# A minibinder against the serine-protein kinase RsbW

The target was the serine-protein kinase RsbW from Pseudonocardiaceae, in a sequence that may cover just one domain. The site consisted mainly of β-strands, together with nearby loops and part of a helix.

Target sequence: MGEVDVDGTEVTVSEHEPSTASEKPLAGADVEVRIAAAPVHLSVLRAVAADLAMRADFTLDAISDLKMAVDEACSELISRSVPDADLVCRFSVEPDQIHFSAEAPTTSLTPPSRESFGWRVLTALTDAVNTWVVPGPGDSHVLRFDLVKKRSDAVAL

Starting design, a 72-residue minibinder: MYEITFRQYRFILDSDGRLTVYNDDDPDAEIKVPFFSNSDDPAENLEIAFRMVARGWGLDPYTVDFDIRRIA

Here is the predicted structure of the unmutated complex.
């Protein structure tokens, strides 16, 4: 938290357009979803992604790409998750893009290979992506994906 | 080539899309992070990569304070 004196006032980490007093601020996210790490729940994540992107006036192609990227990242998390894990996902809507992150406790000590099919899918669908394994509570590890999709498709065709 | 400095960490993104996070308090704890971005600007790419890591650490990626400089 740094640049308060740039405008001499609060730098609020208020989520994109806070609207009501009953709103609970998330840690830099507009929406957080916690679900069991199982494929049956991926449709919930796709629905949230689509709703946020539609309200942010994303192109149809960008919405489709975001939904598929969320599906791919979360499928990889689920496949590597420990038994009975939760998948925690966060969406942040910015003026021209959406940031999506997802994480789950994992048995893996290394992230997916950059040569994997899933990585190629993510790089084709997103404007930026990373993946990494970080220390979790106790002796556990967490696999995480972060990705960005811009409201408009990348220009280079 | 650019470097971001944040607390004890230094972030360097190579041309192959590998982000290395050095920990000056624990030199053996460096981390390599696969990263992709379709931006052509190396400084922008490094900043995107850093903000993604900051978000993963629970920091606000839009207000986190860091230094960025060109390195040889």
């Amino acid at each position: 938290m740094g640049e308060v004196d740039v405008d001499g006032t609060e730098v609020t980490v208020s989520e994109h357009e806070p609207s009501t007093a009953s709103e609970k601020p998330l840690a830099g996210a507009d929406v957080e979803v916690r679900i069991a790490a199982a494929p049956v729940h991926l449709s919930v994540l796709r629905a949230v992604a689509a709703d946020l992107a539609m309200r942010a006036d994303f192109t149809l192609d960008a919405i489709s790409d975001l939904k598929m990227a969320v599906d791919e990242a979360c499928s990889e998390l689920i496949s590597r998750s420990v038994p009975d894990a939760d998948l925690v996902c966060r969406f942040s809507v910015e003026p021209d893009q959406i940031h999506f992150s997802a994480e789950a406790p994992t048995t893996s000590l290394t992230p997916p290979s950059r040569e994997s099919f899933g990585w190629r899918v993510l790089t084709a669908l997103t404007d930026a992506v990373n993946t990494w394994v970080v220390p979790g509570p106790g002796d556990s590890h967490v696999l995480r994906f972060d990705l960005v999709k811009k409201r408009s498709d990348a220009v280079a065709l | 080539m650019y470097e971001i400095t944040f607390r004890q960490y230094r972030f360097i993104l190579d041309s192959d899309g590998r982000l290395t996070v050095y920990n000056d308090d624990d030199p053996d704890a460096e981390i390599k992070v696969p990263f992709f971005s379709n931006s052509d600007d190396p400084a922008e790419n490094l900043e995107i990569a850093f903000r993604m890591v900051a978000r993963g650490w629970g920091l606000d990626p839009y207000t986190v304070d860091f230094d960025i400089r060109r390195i040889a």

All structures were predicted and all changes in binding were computed from them, with nothing measured. Each variant made one replacement in the best design so far and was compared with it.

## The binder's helix, fourth strand and loops

The first replacement, D65->K, reversed the charge of a binder loop residue that had no stable contact with the target. Predicted affinity stayed about the same, and D65 was retained. The lysine found no steady partner either, which suggested that charge mattered little here.

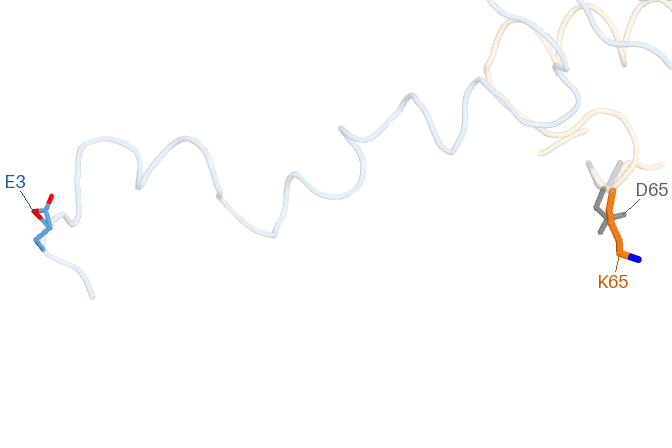
D65->K with target E3, showing the old side chain in gray, the new one in orange and the target residue in blue. Here and below, any dashes link polar atoms that lie close in one sampled model; some don't hold up in repeat predictions, and the text doesn't count them.

R55->E reversed a charge in the binder's helix, where the arginine lay against target H99. Predicted affinity decreased, so R55 stayed. The variant could not be placed reliably on the target. Repulsion from the nearby target residues E94 and D146 was one plausible cause.

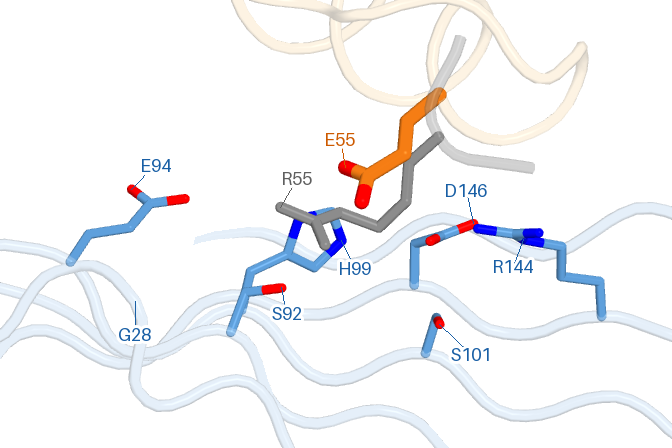
R55->E with target residues including S92, E94, H99, R144 and D146.

Next along the helix, G56->R put a long side chain where glycine had only grazed target W132 and R144. The variant was dropped after a decrease in predicted affinity. No dependable binding mode emerged, but an arginine may have crowded the interface and brought like charge close to target R144.

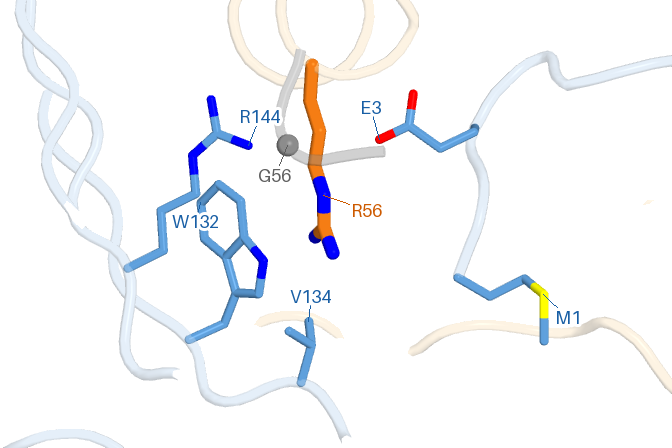
G56->R with target residues including W132, V134 and R144.

In the binder's fourth strand, F35->I replaced a ring that rested on target N130. Predicted affinity decreased and F35 was kept. The geometry of the new complex was uncertain, though a shorter, branched side chain might have covered this surface less well than a flat ring.

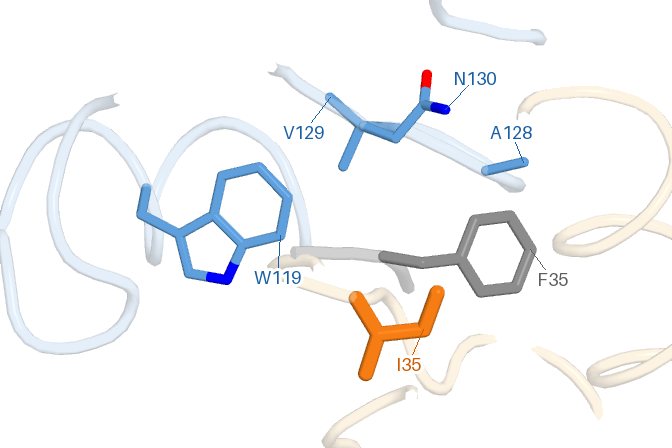
F35->I with target W119, A128, V129 and N130.

L59->Y changed a binder loop residue that made no lasting contact with the target. Predicted affinity increased, and this variant became the best design so far. The tyrosine made no lasting contact either, so the contacts did not explain the gain.

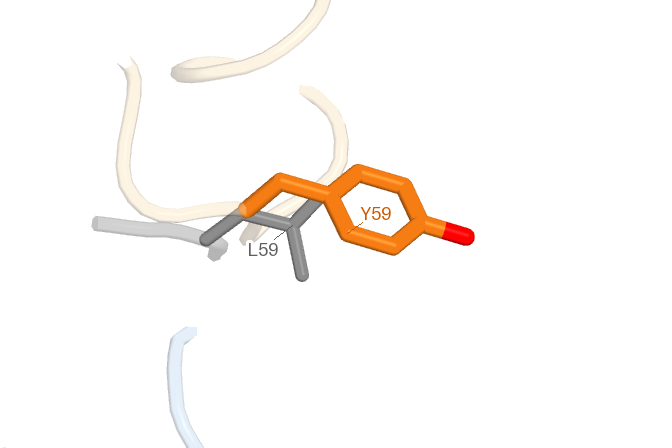
L59->Y, with no target residue close enough to be drawn.

A49->S added a hydroxyl to a binder helix residue that lightly brushed target N130. The result was a decrease in predicted affinity, and alanine stayed. There was no trustworthy structure to inspect, but serine's weaker preference for helices could have contributed.

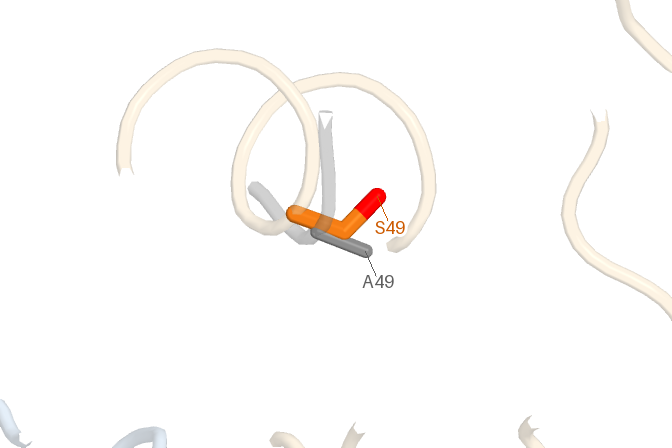
A49->S, with no target residue near enough to show.

F36->I altered a fourth-strand residue whose ring lay against target T123 and V129 and whose backbone hydrogen-bonded to that of V129. Predicted affinity decreased sharply, and the replacement was discarded. The variant had no well-defined placement. Isoleucine probably lacked the reach and breadth to fill the space between the target's helix and strand.

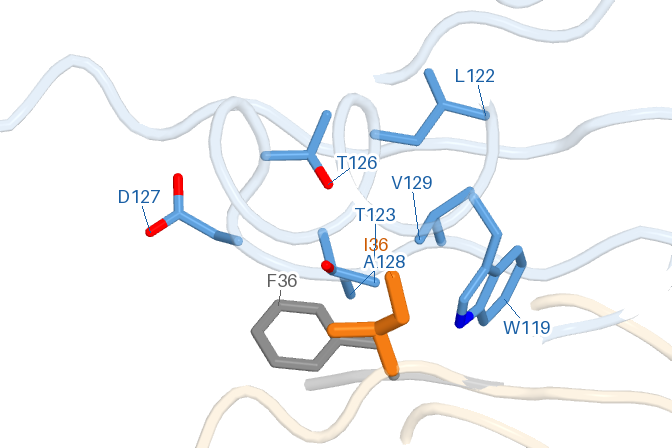
F36->I laid onto the earlier design's pose, with target residues including W119, T123 and V129.

Back in the binder's helix, I48->V shortened a side chain in marginal contact with target A128. This decreased predicted affinity, so I48 remained. The complex could not be modelled with confidence, and so light a contact offered little explanation. The missing methyl group may have supported the binder's own packing.

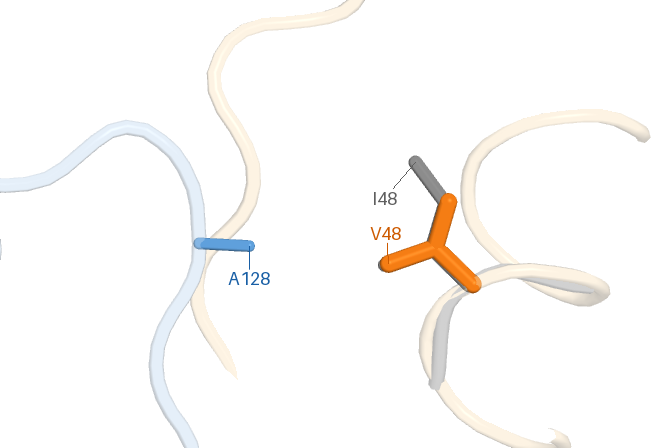
I48->V laid onto the earlier design's pose, with target A128.

## Around target W132 and its strand

V33->G removed a side chain from the binder's fourth strand that had sat against target N130 and W132. Predicted affinity increased greatly, and G33 was carried forward alongside Y59.

The glycine only skimmed target P111, N130, T131 and W132, but the binder shifted, bringing its L19, V21 and I31 onto W132. In exchange, binder F35 and N38 lost their packing against target N130 and D127, respectively, and binder R55 lost a hydrogen bond to target H99. The valine had apparently acted as a spacer, holding a broader hydrophobic surface away from the tryptophan.

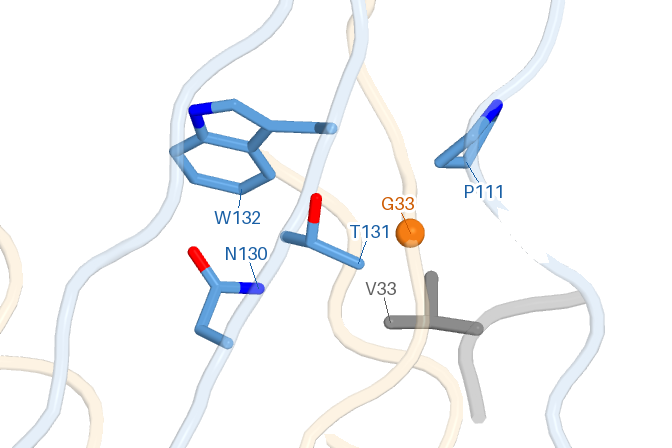
V33->G with target P111, N130, T131 and W132.

P34->S replaced the adjacent binder proline, which nestled among target P111, R114, W119 and T131 and made backbone hydrogen bonds to N130 and T131. Predicted affinity decreased, and the proline was retained. Serine kept the backbone pairing with T131, still touched R114 and W119, and added a hydrogen bond to R114. It lost the packing against P111 and T131 and the bond to N130, while several contacts elsewhere rearranged. A new polar contact seemed a poor trade for the fit of the ring.

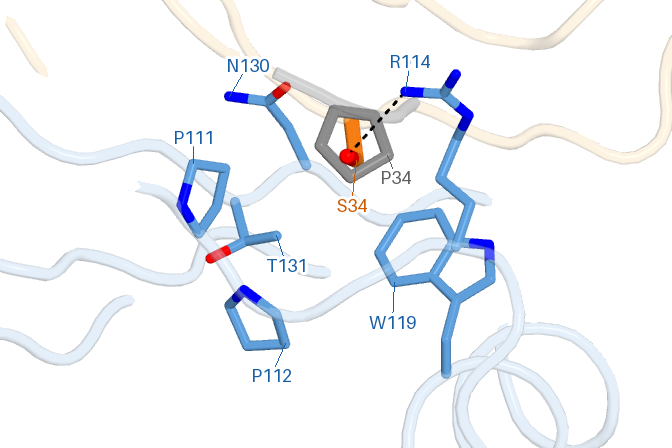
P34->S with target P111, P112, R114, W119, N130 and T131.

E30->T removed a charge from a binder loop position with no steady partner on the target. With predicted affinity decreasing, E30 stayed. Threonine had no partner either, yet the binder moved. Its F35 came off target A128, its R55 came off target S92, and its M52 lost a backbone hydrogen bond to target H99. The effect was presumably indirect, perhaps through the shape of the loop.

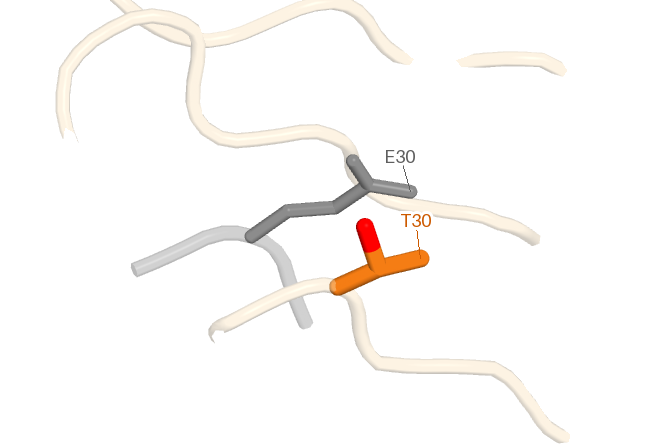
E30->T, with no target residue within drawing distance.

F36->Y added a hydroxyl to the binder ring that lay on target T123 and V129. Predicted affinity was essentially unchanged, so F36 was kept. Tyrosine preserved both contacts and the backbone pairing, and binder N38 regained its packing against target D127. Taken with the isoleucine variant, this suggested that the aromatic ring was the important feature.

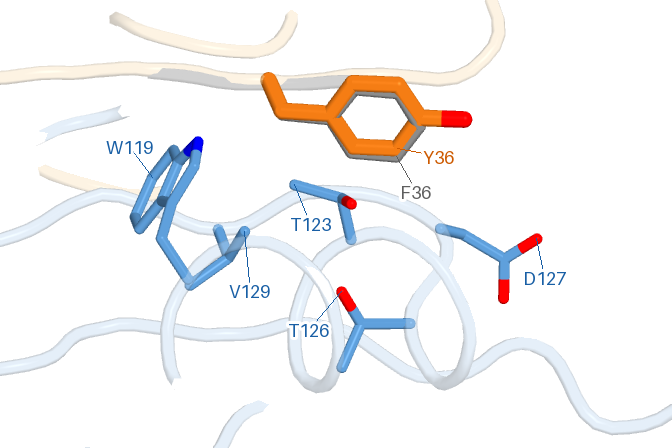
F36->Y with target W119, T123, T126, D127 and V129.

G33->Q placed a polar side chain where the binder's glycine lightly touched target P111, N130, T131 and W132. A large decrease in predicted affinity followed, and glycine stayed. Glutamine hydrogen-bonded to N130 and lay against W132, but the binder shifted and its L19, V21 and I31 all left the tryptophan. Contacts gained by binder F35, N38 and R55 apparently could not make up for that cluster.

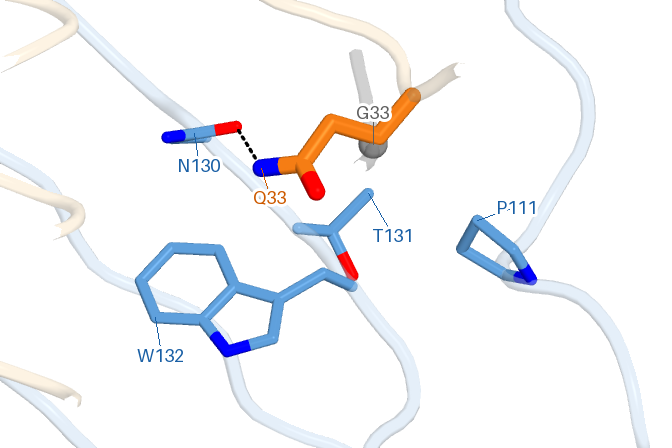
G33->Q with target P111, N130, T131 and W132.

In the binder's helix, W57->F put a smaller ring in place of one that grazed target H16, P18 and R144. Predicted affinity hardly moved, and the replacement was not adopted. Phenylalanine reached target W132 in a shifted complex, while binder F35 lost its packing against target A128 and binder R55 against target S92 and E94. The gain and losses may have roughly cancelled.

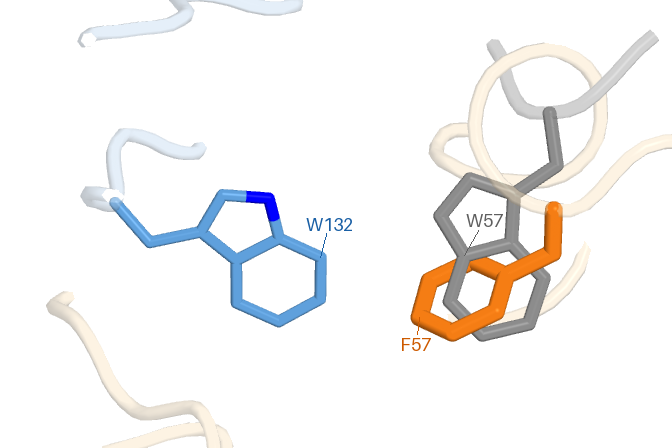
W57->F with target W132, the old binder laid onto the new pose.

L19->V shortened a residue in the binder's third strand that rested against target W132. Predicted affinity decreased steeply, leaving L19 in place. No reliable arrangement was found for this complex. Valine was probably too short to reach the tryptophan as leucine had.

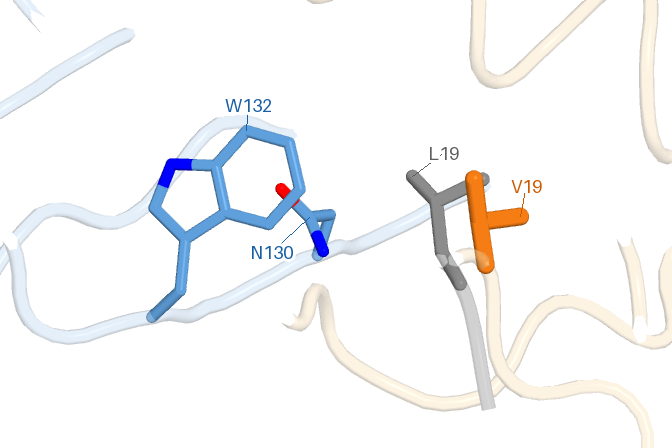
L19->V laid onto the earlier design's pose, with target N130 and W132.

G33->K introduced a long, charged side chain at the binder glycine that skimmed target P111, N130, T131 and W132. The decrease in predicted affinity was large, and G33 was retained. Although the variant's placement was uncertain, valine, glutamine and lysine had now all fared far worse than glycine. Their differing chemistry pointed to bulk as the shared problem.

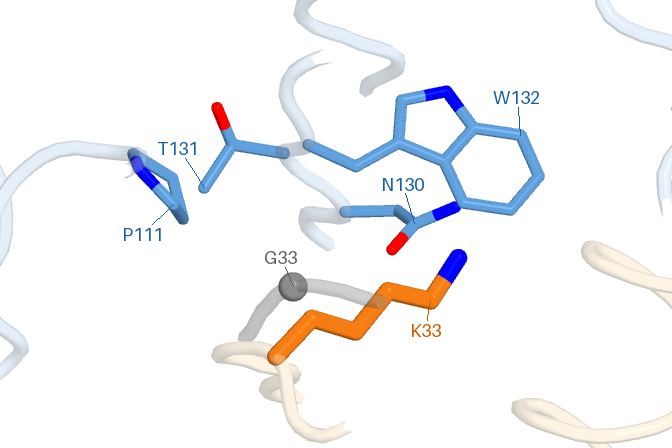
G33->K with target P111, N130, T131 and W132.

## The charged edges of the site

R18->D reversed the charge of a residue in the binder's third strand that had no stable target contact. Predicted affinity increased, making this the best design so far. The aspartate formed a salt bridge with target R114. In the starting design R18 had lain close to that same arginine, so the gain probably came from attraction, perhaps helped by relief of repulsion.

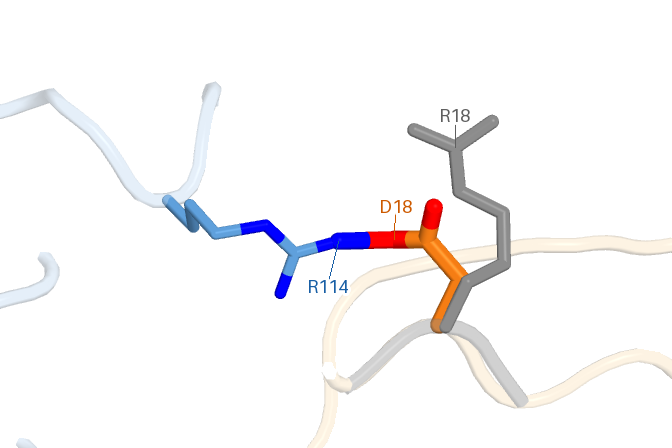
R18->D with target R114.

P61->R replaced a binder loop proline that just reached target E94. There was no appreciable change in predicted affinity, and P61 stayed. The arginine formed salt bridges with target E94 and D96 and lay against Q97. Elsewhere, binder R7 met target A21, while binder R55 reached target L26 and traded its packing against target S92 for a hydrogen bond. The cost of desolvating these charges, or of loosening the loop, may have offset the new contacts.

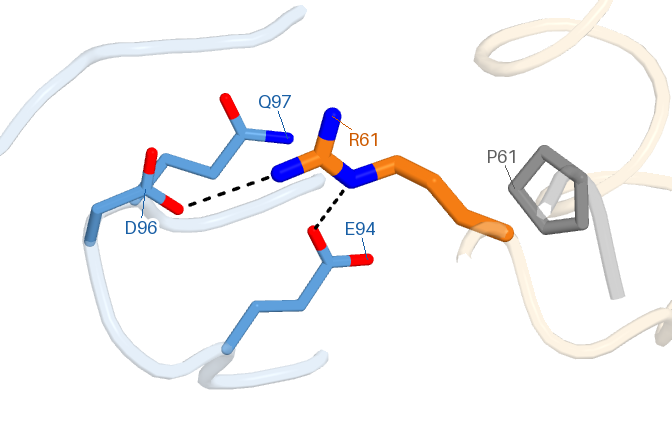
P61->R with target E94, D96 and Q97.

## The interface as a whole

The best design overall carried R18->D/V33->G/L59->Y, and its predicted affinity was far higher than that of the starting design. Its interface was modelled with confidence.

Final sequence: MYEITFRQYRFILDSDGDLTVYNDDDPDAEIKGPFFSNSDDPAENLEIAFRMVARGWGYDPYTVDFDIRRIA

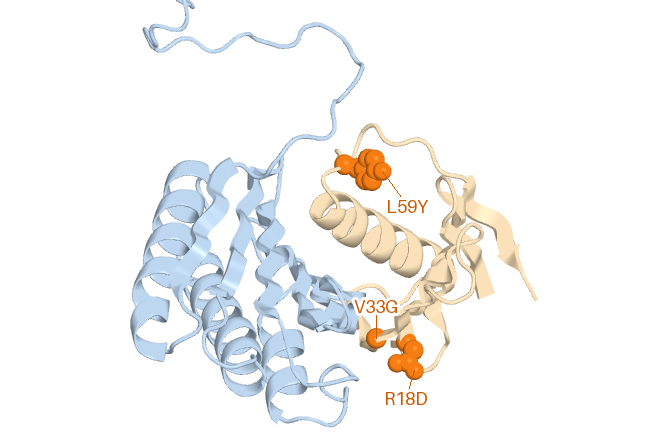
The whole final complex, with the target in pale blue, the binder in pale orange and the side chains that differ from the start as orange spheres.

The predictions favored a binder strand paired with the target's, through backbone hydrogen bonds from binder P34, F36 and N38 to target T131, V129 and D127, respectively. Along that strand they preferred proline at 34, phenylalanine at 35 and an aromatic ring at 36. The largest gain came from glycine at 33, which appeared to let the binder's hydrophobic L19, V21 and I31 join its V53 around target W132.

The binder's helix covered the neighboring surface. Its M52, which was never varied, lay across target A128 to N130 and D146 to V148, and the predictions preferred I48, A49, R55 and G56 to the one alternative tried at each. They also favored an acidic side chain at binder position 18, opposite target R114, and, for less clear reasons, E30 and Y59 in the binder's loops.

The changes to avoid most, by these predictions, were added bulk at binder position 33, a shorter side chain at 19 and loss of the ring at 36. Extra polar contacts at 33, 34 and 61 brought no gain. The favored design kept close packing around target W132 and along the paired strands, with a complementary charge facing target R114.